The surface that the binder covers on this target, a YchJ-like middle NTF2-like domain-containing protein from Alteromonas, runs from a helical stretch around S58, Q62, A63 and E66 to a patch where F36, Y39, W73, F97 and M110 lie close to one binder loop. The chain shown may be one domain of a larger protein.

The binder is a nanobody, and both chains are numbered straight through from their first residue, not by an antibody scheme. No binding has been measured here: every structure and every effect described is a computed prediction.

Target sequence: MLCFCCSNKPYSECCEPKHTGATIAESAQALMRSRFSAYCLSNWAYILKTYAKKQRASLSEQALEESASGTKWLALSVFPPSAKAQQSSVTTEQVEFKAYYAVNHKPYLMHETSDFVMEDNEWRYTTGIMHSDSGLLKTGRNDPCFCGSGKKFKQCCLKRI

Starting binder sequence: QVQLQESGGGLVQPGGSLRLSCAASGRDFSRYLMSWFRQAPGKEREFVATALRSEGKAFYADSVQGRFTVSRDNAKNTVYLQMNSLKPEDTAVYYCAIHRLLLGLSEQDYWGQGTQVTVSS

Predicted structure:
Amino acid sequence: MLCFCCSNKPYSECCEPKHTGATIAESAQALMRSRFSAYCLSNWAYILKTYAKKQRASLSEQALEESASGTKWLALSVFPPSAKAQQSSVTTEQVEFKAYYAVNHKPYLMHETSDFVMEDNEWRYTTGIMHSDSGLLKTGRNDPCFCGSGKKFKQCCLKRI
Amino acid sequence: QVQLQESGGGLVQPGGSLRLSCAASGRDFSRYLMSWFRQAPGKEREFVATALRSEGKAFYADSVQGRFTVSRDNAKNTVYLQMNSLKPEDTAVYYCAIHRLLLGLSEQDYWGQGTQVTVSS
């Protein structure tokens, strides 16, 4: 099966090795993709352990599960690294992405720039900033689907919400 | 505009009890987590407890497990912290926090101004 992170690679060659612990994420982007796949699979243990230590102290698997309850993850689009971004830092990195999800049969956009830090030689998620275009999507039934499939919304992600 | 109003702090002897309240207004918080944090002089703010959305469900820091009970009333948008068997090390400013966790950070965190709890002989 294709990976949930929308990399177009098989799950077994993309995020699964990170989830099983066979490999660690090689970059902040790889960690971001593996966390999105983990949300799709309700793998809260992976989400929790990939938070930085400071943030992890106030979290639990139950809190993560409850916060995600009723959310269906539809698609992920990850931006290429900015030329002016954190290029000089080996211990911090930013990832900008658009995540598409559904709640109560309505589609939403989460557009975030997320901060990642290196802890114990592994990338960890800390915090992020939501962009102002986040929120309810007003995609028409005959518009191209936001997932990038090339299909109309009504024949693609609309069926999934 | 979102407002958080904390109450119930004060001075208490070791072994005593206090009950903190935090009333929230300005939107529907039924899908949010409601939490308590505290900050002692010279220390970083630390997590105390979270009332989950599910009735009766909660998560606690190890240092308060078994002594503190967090609860919430969704109809009143209010979270409570019952603090029993208080110790001098529980002395801190206690902050109410309301947040929702999604992929990445929560949508937006809201914080109260804090209420002082002092445990002293």

What does the starting binder do with that surface? In its CDR2, L52 packs on target Q62 and A63, R53 and S54 hydrogen-bond to target E66, and F59 lies on target S58, L59 and S60. Its CDR3 supplies L101, L102, L103, G104 and L105, with L103 set among target F36, Y39, W73, F97 and M110. Framework residues F37 and F47 rest on target S58. This is the first parent sequence, and each variant is judged against the parent sequence of its moment.

Q: Assume R31T, L101Q and G104A are introduced together. In the parent sequence, the R31 side chain hydrogen-bonds to the backbone of target S69, L101 packs on target L59, and the G104 backbone hydrogen-bonds to target Y51. Is binding to the target predicted to drop?

A: Yes, it is predicted to drop, so the parent sequence stands. The model finds no reliable placement for the three new residues. One plausible reason is that polar Q101 suits greasy L59 less well than leucine does, though the edits can't be separated.

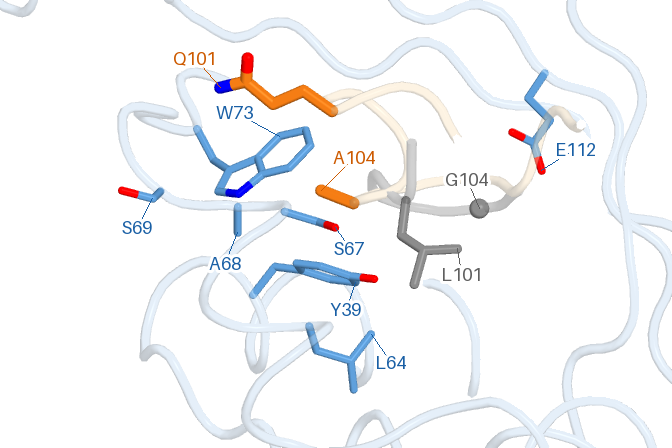
G104A and L101Q laid onto the parent pose near target Y39, L64, S67 and W73, with the old side chains gray, the new ones orange and the target's residues blue. In every panel, a dashed line is a polar contact in that particular model; the text follows the consensus of the predictions, so the two can differ.

Q: Now take R31K, S54P, L101H and L105P. R31 and L101 touch target S69 and L59 as before. S54 hydrogen-bonds to target E66 through both backbone and side chain, while L105 makes a backbone hydrogen bond to target Y125 and packs on T127 and G128. Is predicted binding worse or better?

A: Worse, by a large margin in the prediction, and nothing is carried forward. None of the four new residues settles into a trustworthy position. Proline has no backbone N–H to offer, which may cost contacts at 54, at 105 or at both.

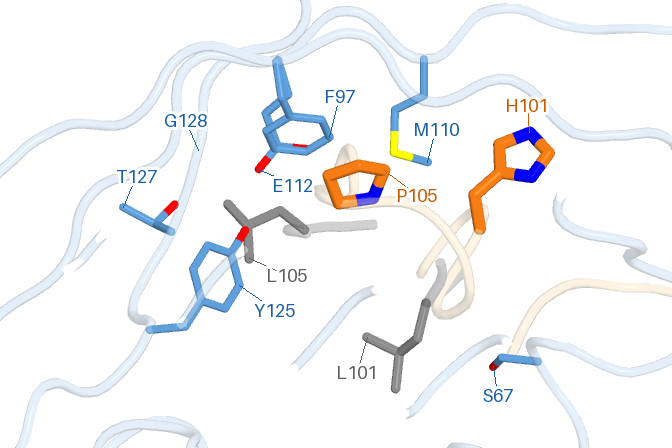
L105P and L101H laid onto the parent pose, with target S67, M110, Y125, T127 and G128 nearby.

Q: If we introduce L33A, L103F, L105I and Q108Y, should we expect the binder to improve? L33 only grazes target A63 and E66, L103 sits among F36, Y39, W73, F97 and M110, L105 holds Y125, T127 and G128, and Q108 has no lasting contact.

A: No, a decline is expected, and the parent sequence is kept. F103 actually gains, reaching target M32 and R35 and adding a backbone hydrogen bond to Y39. But I105 now packs on M110 and M130 instead of its old partners, Y108 finds nothing, and R31 loses S69. Perhaps those losses outweigh the larger ring's gains; the contacts alone don't settle it.

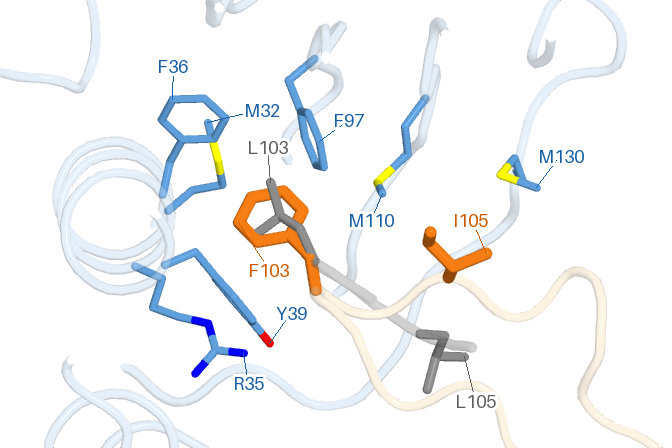
L103F and L105I beside target M32, R35, F36, Y39, F97, M110 and M130.

Q: Does the combination F59Y, L102I and G104Q undermine what the parent sequence already does well? F59 packs on target S58, L59 and S60, L102 on M110, and G104 offers only its backbone hydrogen bond to Y51.

A: No, it builds on it: predicted binding rises by a large margin, and all three edits are carried forward. Y59 keeps its packing, adds A63, and hydrogen-bonds to the backbone of S58. Q104 packs on target M32, Y39 and Y125 and hydrogen-bonds to R35 and S114, while keeping the backbone bond to Y51. I102 still packs on M110. Elsewhere, R53 gains a salt bridge with E66. The likely reason is that two side chains gain polar groups that find polar partners, though the credit is shared.

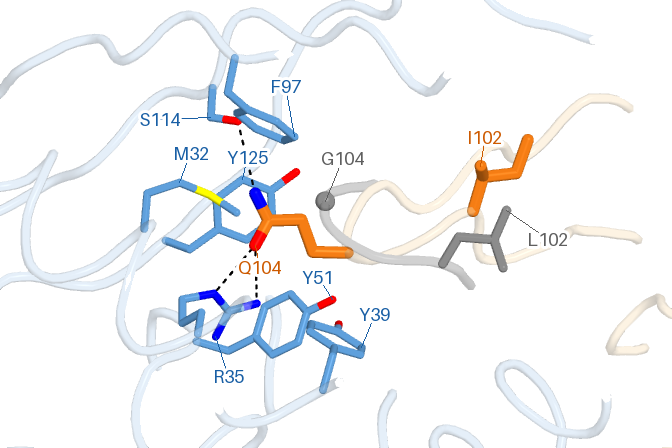
G104Q and L102I near target M32, R35, Y39, Y51, F97, S114 and Y125.

Q: Classify the effect of T50N with S54R on binding to the target as increased, decreased or unchanged. T50 merely brushes target S58, and S54 holds E66 with backbone and side chain.

A: Decreased, and strongly so in the prediction; neither edit is kept. R54 retains the backbone hydrogen bond to E66 but not the side-chain one, and N50 brushes S58 and S60. A positive charge near E66 sounds attractive, yet no new salt bridge appears. The bulk of arginine may be part of the trouble, but these contacts don't fully explain so large a fall.

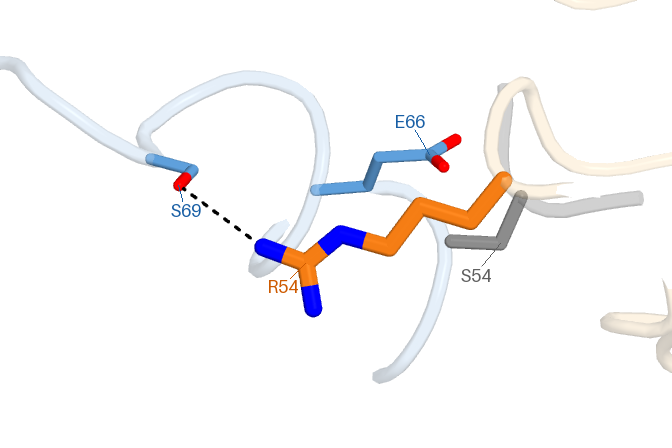
S54R in CDR2, beside target E66 and S69.

Q: Assume L105Y and E107M are introduced. L105 now packs on target M110, E112, G128 and M130, and E107 packs on M130. Is binding predicted to drop?

A: Yes, it is predicted to drop, and the parent sequence is unchanged. Y105 abandons all four of those partners for packing on Y51 and a backbone hydrogen bond to Y125. M107 holds nothing steadily, and Q104 loses its backbone bond to Y51. Tyrosine is probably too large to take leucine's place here.

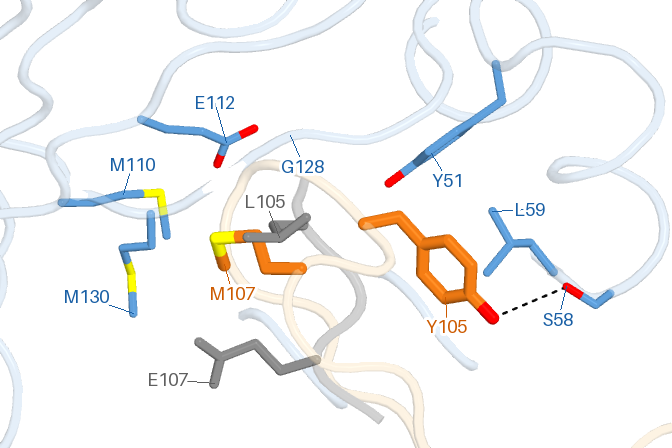
L105Y and E107M near target Y51, M110, E112, G128 and M130.

Q: Is predicted binding worse or better with L33I, R53I and L103I? L33 brushes target A63 and S67. R53 is tied to E66 by hydrogen bonds, packing and a salt bridge. L103 packs on Y39, W73 and F97 and makes a backbone hydrogen bond to Y39.

A: Worse, and far worse by prediction, so all three edits are dropped. I103 still packs well, now touching F36 and M110 too. I53 keeps its backbone bond and packing at E66, but the salt bridge is gone, and Q104 loses its contacts with Y39, Y51 and S114. A likely factor is that isoleucine has no charge to set against E66.

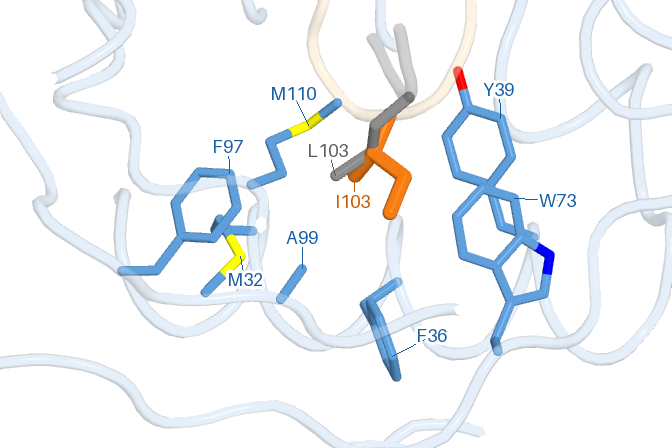
L103I among target M32, F36, Y39, W73, F97, A99 and M110.

Q: If we introduce S54Y, Y59L and I102L, should we expect improvement? S54 hydrogen-bonds to target E66, Y59 packs on S58, L59, S60 and A63 and bonds to the S58 backbone, and I102 packs on M110.

A: No, expect a steep decline in predicted binding; the parent sequence remains. The model can't place any of the three new residues with confidence. Leucine at 59 has no polar group to replace tyrosine's hydrogen bond, which may be one cause among several.

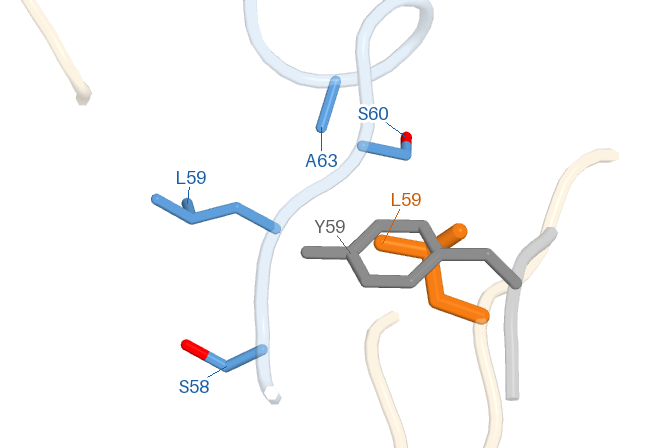
Y59L facing target S58, L59, S60 and A63.

Q: Does the set L52G, Y59V, I102F and E107M undermine what the parent sequence does well? L52 packs on target Q62 and A63, Y59 holds the S58 to S60 stretch and A63, I102 packs on M110, and E107 on M130.

A: Yes, it undermines it, with a large predicted loss, and none of it is kept. All four new residues lack a dependable placement. Glycine has no side chain to cover Q62 and A63, and valine can't hydrogen-bond as tyrosine does, so contact is probably lost in CDR2, but the shares can't be assigned.

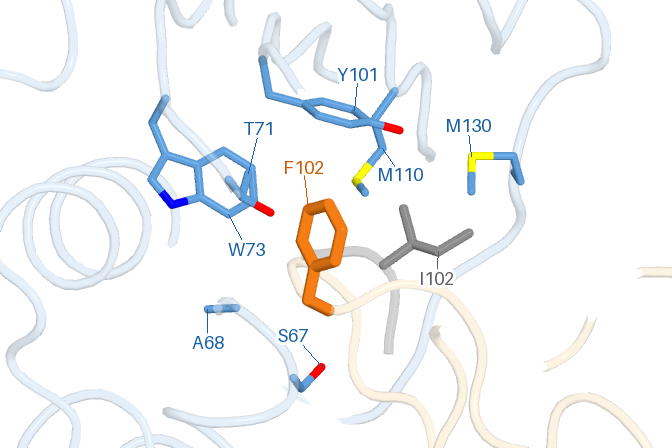
I102F near target S67, W73, Y101, M110 and M130.

Q: Classify the effect of T50Y, R53H, L103F and Q104F together. T50 brushes target S58, R53 grips E66, L103 packs on Y39, W73 and F97, and Q104 packs on M32, Y39 and Y125 while hydrogen-bonding to R35, S114 and Y51.

A: Decreased, by a large predicted margin; the parent sequence carries on. No new residue gets a confident position. Phenylalanine can't supply the side-chain hydrogen bonds that Q104 makes to R35 and S114, which is a reasonable suspect but not an isolated one.

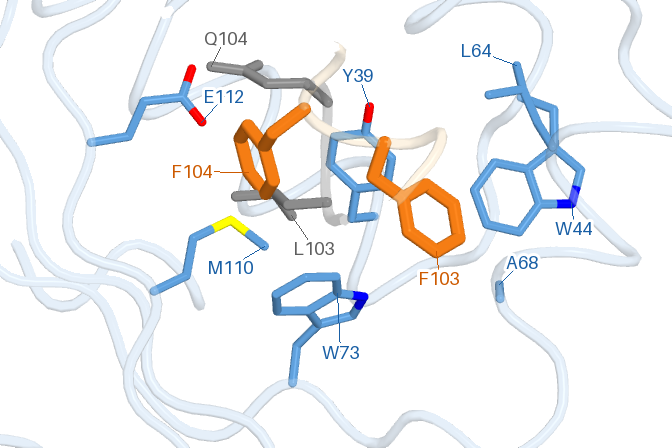
Q104F and L103F near target Y39, L64, W73, M110 and E112.

Q: Assume Y59F and Q104G are introduced, returning both positions to their starting residues while I102 stays. Y59 and Q104 hold the contacts just described. Is binding predicted to drop?

A: Yes, predicted to drop, and far. F59 packs only on target L59 and S60, and G104 barely reaches Y39 and Y125. R53 loses its salt bridge with E66, and L105 loses M110 and M130. The parent sequence keeps Y59 and Q104. Since I102 alone doesn't preserve the earlier gain, most of that gain appears to rest on these two residues, probably through their polar groups.

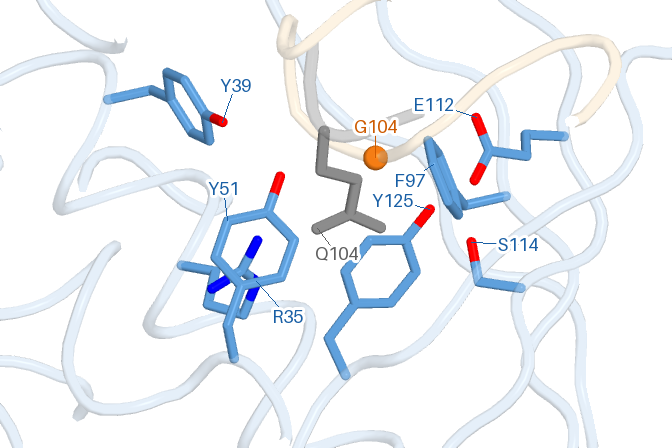
Q104G near target R35, Y39, Y51, F97, E112, S114 and Y125.

Q: Is predicted binding worse or better with Q104G and L105M, leaving Y59 in place? Q104 has its packing and hydrogen bonds as before, and L105 packs on target M110, E112, G128 and M130.

A: Worse, again by a wide predicted margin, and both edits are discarded. G104 keeps only a backbone hydrogen bond, now to Y125. M105 still packs on M110 and M130 but loses E112 and G128. The simplest inference is that glycine has no side chain with which to reach R35 and S114, though L105M may contribute.

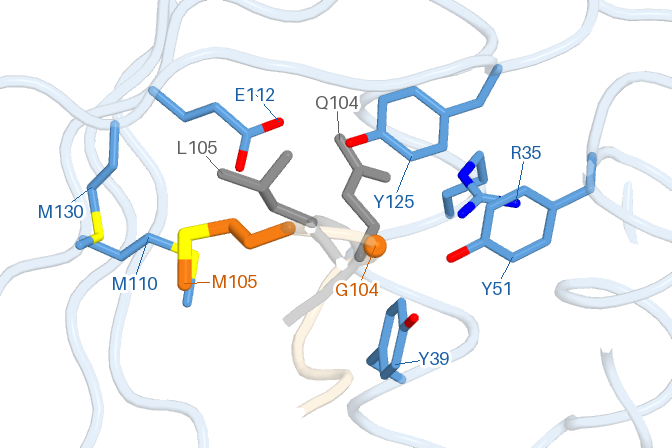
Q104G and L105M near target R35, Y39, Y51, M110, E112, Y125 and M130.

Q: If we introduce L52I, Y59N, I102S and Q104F, should we expect the binder to improve? L52 covers target Q62 and A63, Y59 the S58 to S60 stretch and A63, I102 packs on M110, and Q104 bridges M32, R35, Y39, Y51, S114 and Y125.

A: No, a large decline is expected, and the parent sequence holds. None of the replacements is placed reliably. Serine at 102 is small and polar where isoleucine meets M110, so lost greasy contact may matter, alongside the other three edits.

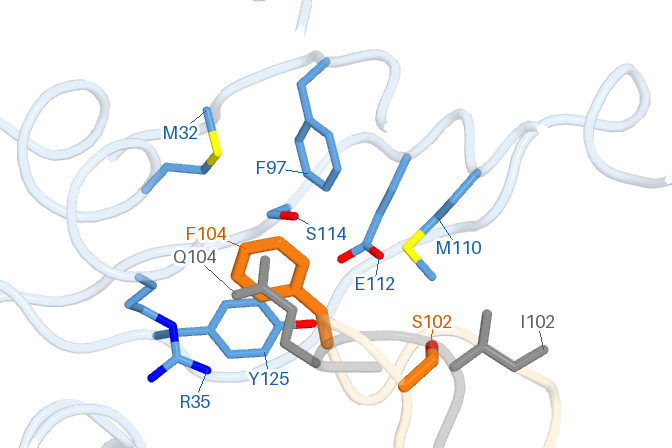
Q104F and I102S near target M32, R35, F97, M110, E112, S114 and Y125.

Q: Does the pair H99L and S106L undermine what the parent sequence does well? Neither H99 nor S106 has any lasting contact with the target.

A: No, it builds on it: binding is predicted to improve, and both edits join the parent sequence. L106 packs on target L59, and L99 just touches S58. L101 gains a backbone hydrogen bond to S67, while L105 gives up M130. A greasy side chain meeting greasy L59 is the likeliest benefit, though H99L may also help.

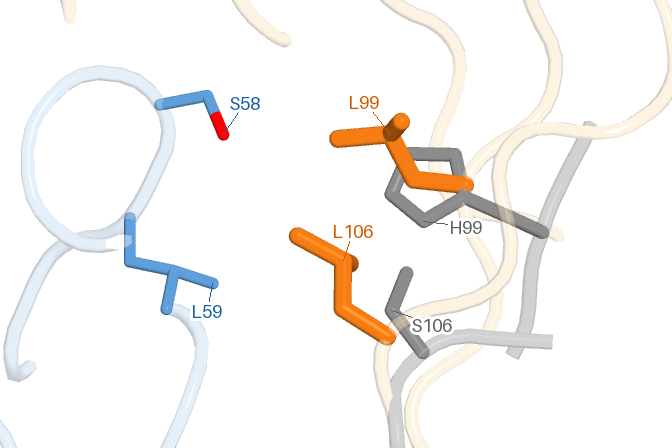
S106L and H99L beside target S58 and L59.

Q: Classify the effect of L33P, E55S, L105I and Q108Y. L33 grazes target A63 and E66, E55 touches nothing steadily, L105 packs on M110 and G128, and Q108 grazes S58.

A: Increased, by prediction, and all four edits are carried forward. Y108 now packs on S58 and hydrogen-bonds to both its side chain and its backbone. I105 packs on M110, E112 and G128, and Q104 adds contacts with E112. P33 only grazes E66, and S55 touches nothing. Y108's aromatic, polar side chain probably helps, yet L105I and Q108Y also appear together in an earlier variant that fares worse, where Y108 finds no contact. Their value seems to depend on the surrounding sequence.

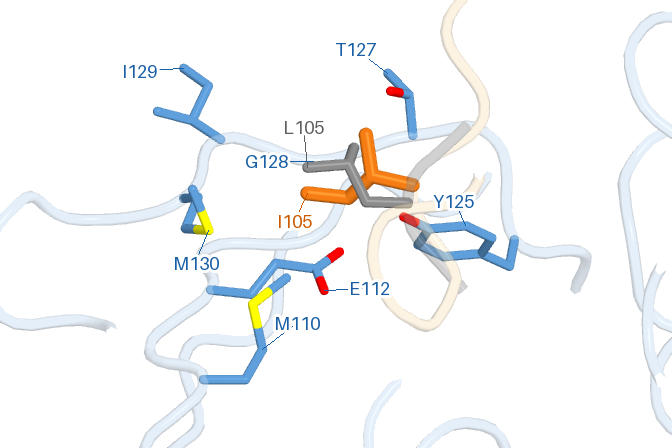
L105I near target M110, E112, Y125, T127, G128, I129 and M130.

Q: Assume P33L, L52I and K57Y are introduced. P33 grazes target E66, L52 packs on Q62, A63 and E66, and K57 grazes Q62. Is binding predicted to drop?

A: Yes, predicted to drop sharply, so the parent sequence stays. I52 keeps Q62 and A63 but loses E66, while L33 and Y57 hold nothing. F37 comes off S58, R53 loses its bond to the E66 backbone, and Q104 loses S114. Isoleucine is as greasy as leucine, so polarity doesn't account for the change at 52, and the contacts leave part of the drop unexplained.

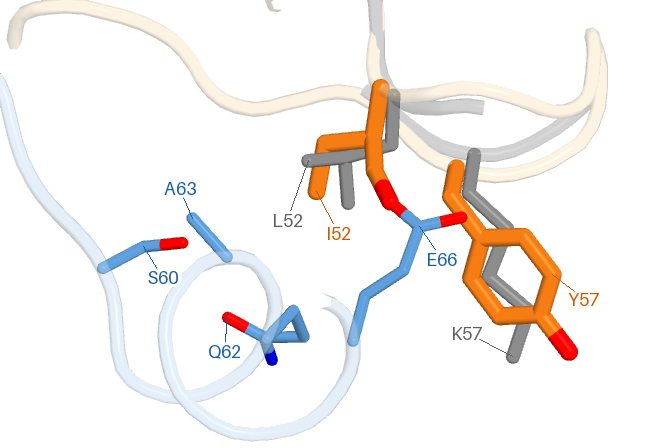
L52I and K57Y near target S60, Q62, A63 and E66.

Q: Is predicted binding worse or better with Y59F, L103M, Q104G and Y108D? Y59 and Y108 both pack on and hydrogen-bond to target S58, L103 packs on W73, Y101 and M110, and Q104 has its wide set of partners, now including E112.

A: Worse, by a large predicted margin, and the parent sequence is retained. The whole pose shifts. M103 packs more widely and F59 keeps its packing, but D108 holds nothing, G104 only brushes Y39, Y51 and Y125, and R53 loses its salt bridge with E66. Losing polar side-chain contacts at 59, 104 and 108 together is a likely cause, without a way to rank them.

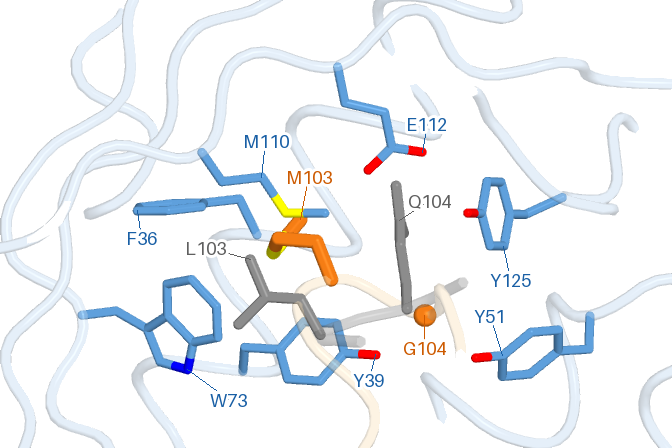
L103M and Q104G near target F36, Y39, Y51, W73, M110, E112 and Y125.

The parent sequence now standing is the overall best, predicted to bind far better than the starting binder. It carries L33P, E55S, F59Y, H99L, L102I, G104Q, L105I, S106L and Q108Y.

Final binder sequence: QVQLQESGGGLVQPGGSLRLSCAASGRDFSRYPMSWFRQAPGKEREFVATALRSSGKAYYADSVQGRFTVSRDNAKNTVYLQMNSLKPEDTAVYYCAILRLILQILEYDYWGQGTQVTVSS

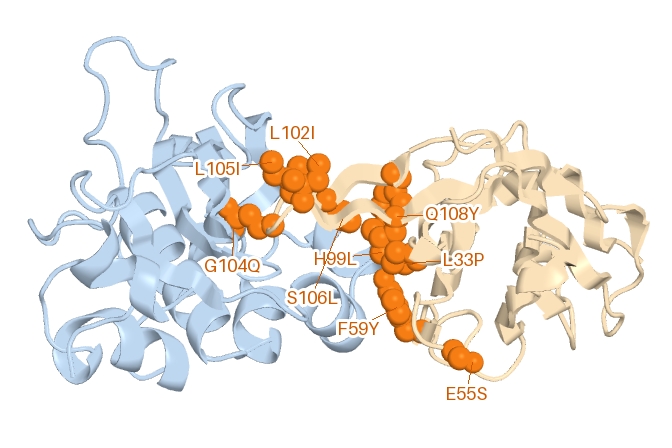
The whole final complex, with the target pale blue, the binder pale orange, and the side chains that differ from the start shown as orange spheres.

So what does this target want from a binder, as far as the predictions go? They favor a long polar side chain at 104: glutamine reaches target R35, E112 and S114, while every variant with glycine, alanine or phenylalanine put there fares worse, always alongside other edits. They favor tyrosine at 59, greasy enough for L59 and A63 and polar enough to bond to S58; phenylalanine, leucine, valine and asparagine all appear in losing variants.

Facing target E66, the predictions favor keeping R53 for its charge and S54 for its small, hydrogen-bonding side chain. In the CDR3, greasy residues suit 101, 102, 103, 105 and 106, but shape seems to count: at 105, leucine and isoleucine both serve, while proline, tyrosine and methionine appear only in losing variants. L52 is best left alone, since glycine and isoleucine both come with losses. Tyrosine at 108 looks useful when it can reach S58.

What is best avoided? Stripping the side chain from 104, removing the charge at 53, and placing polar residues at 101 or 102. Hold these lessons with some doubt, because every variant combines edits, and extra packing at one position, as at 103, doesn't by itself predict a better binder.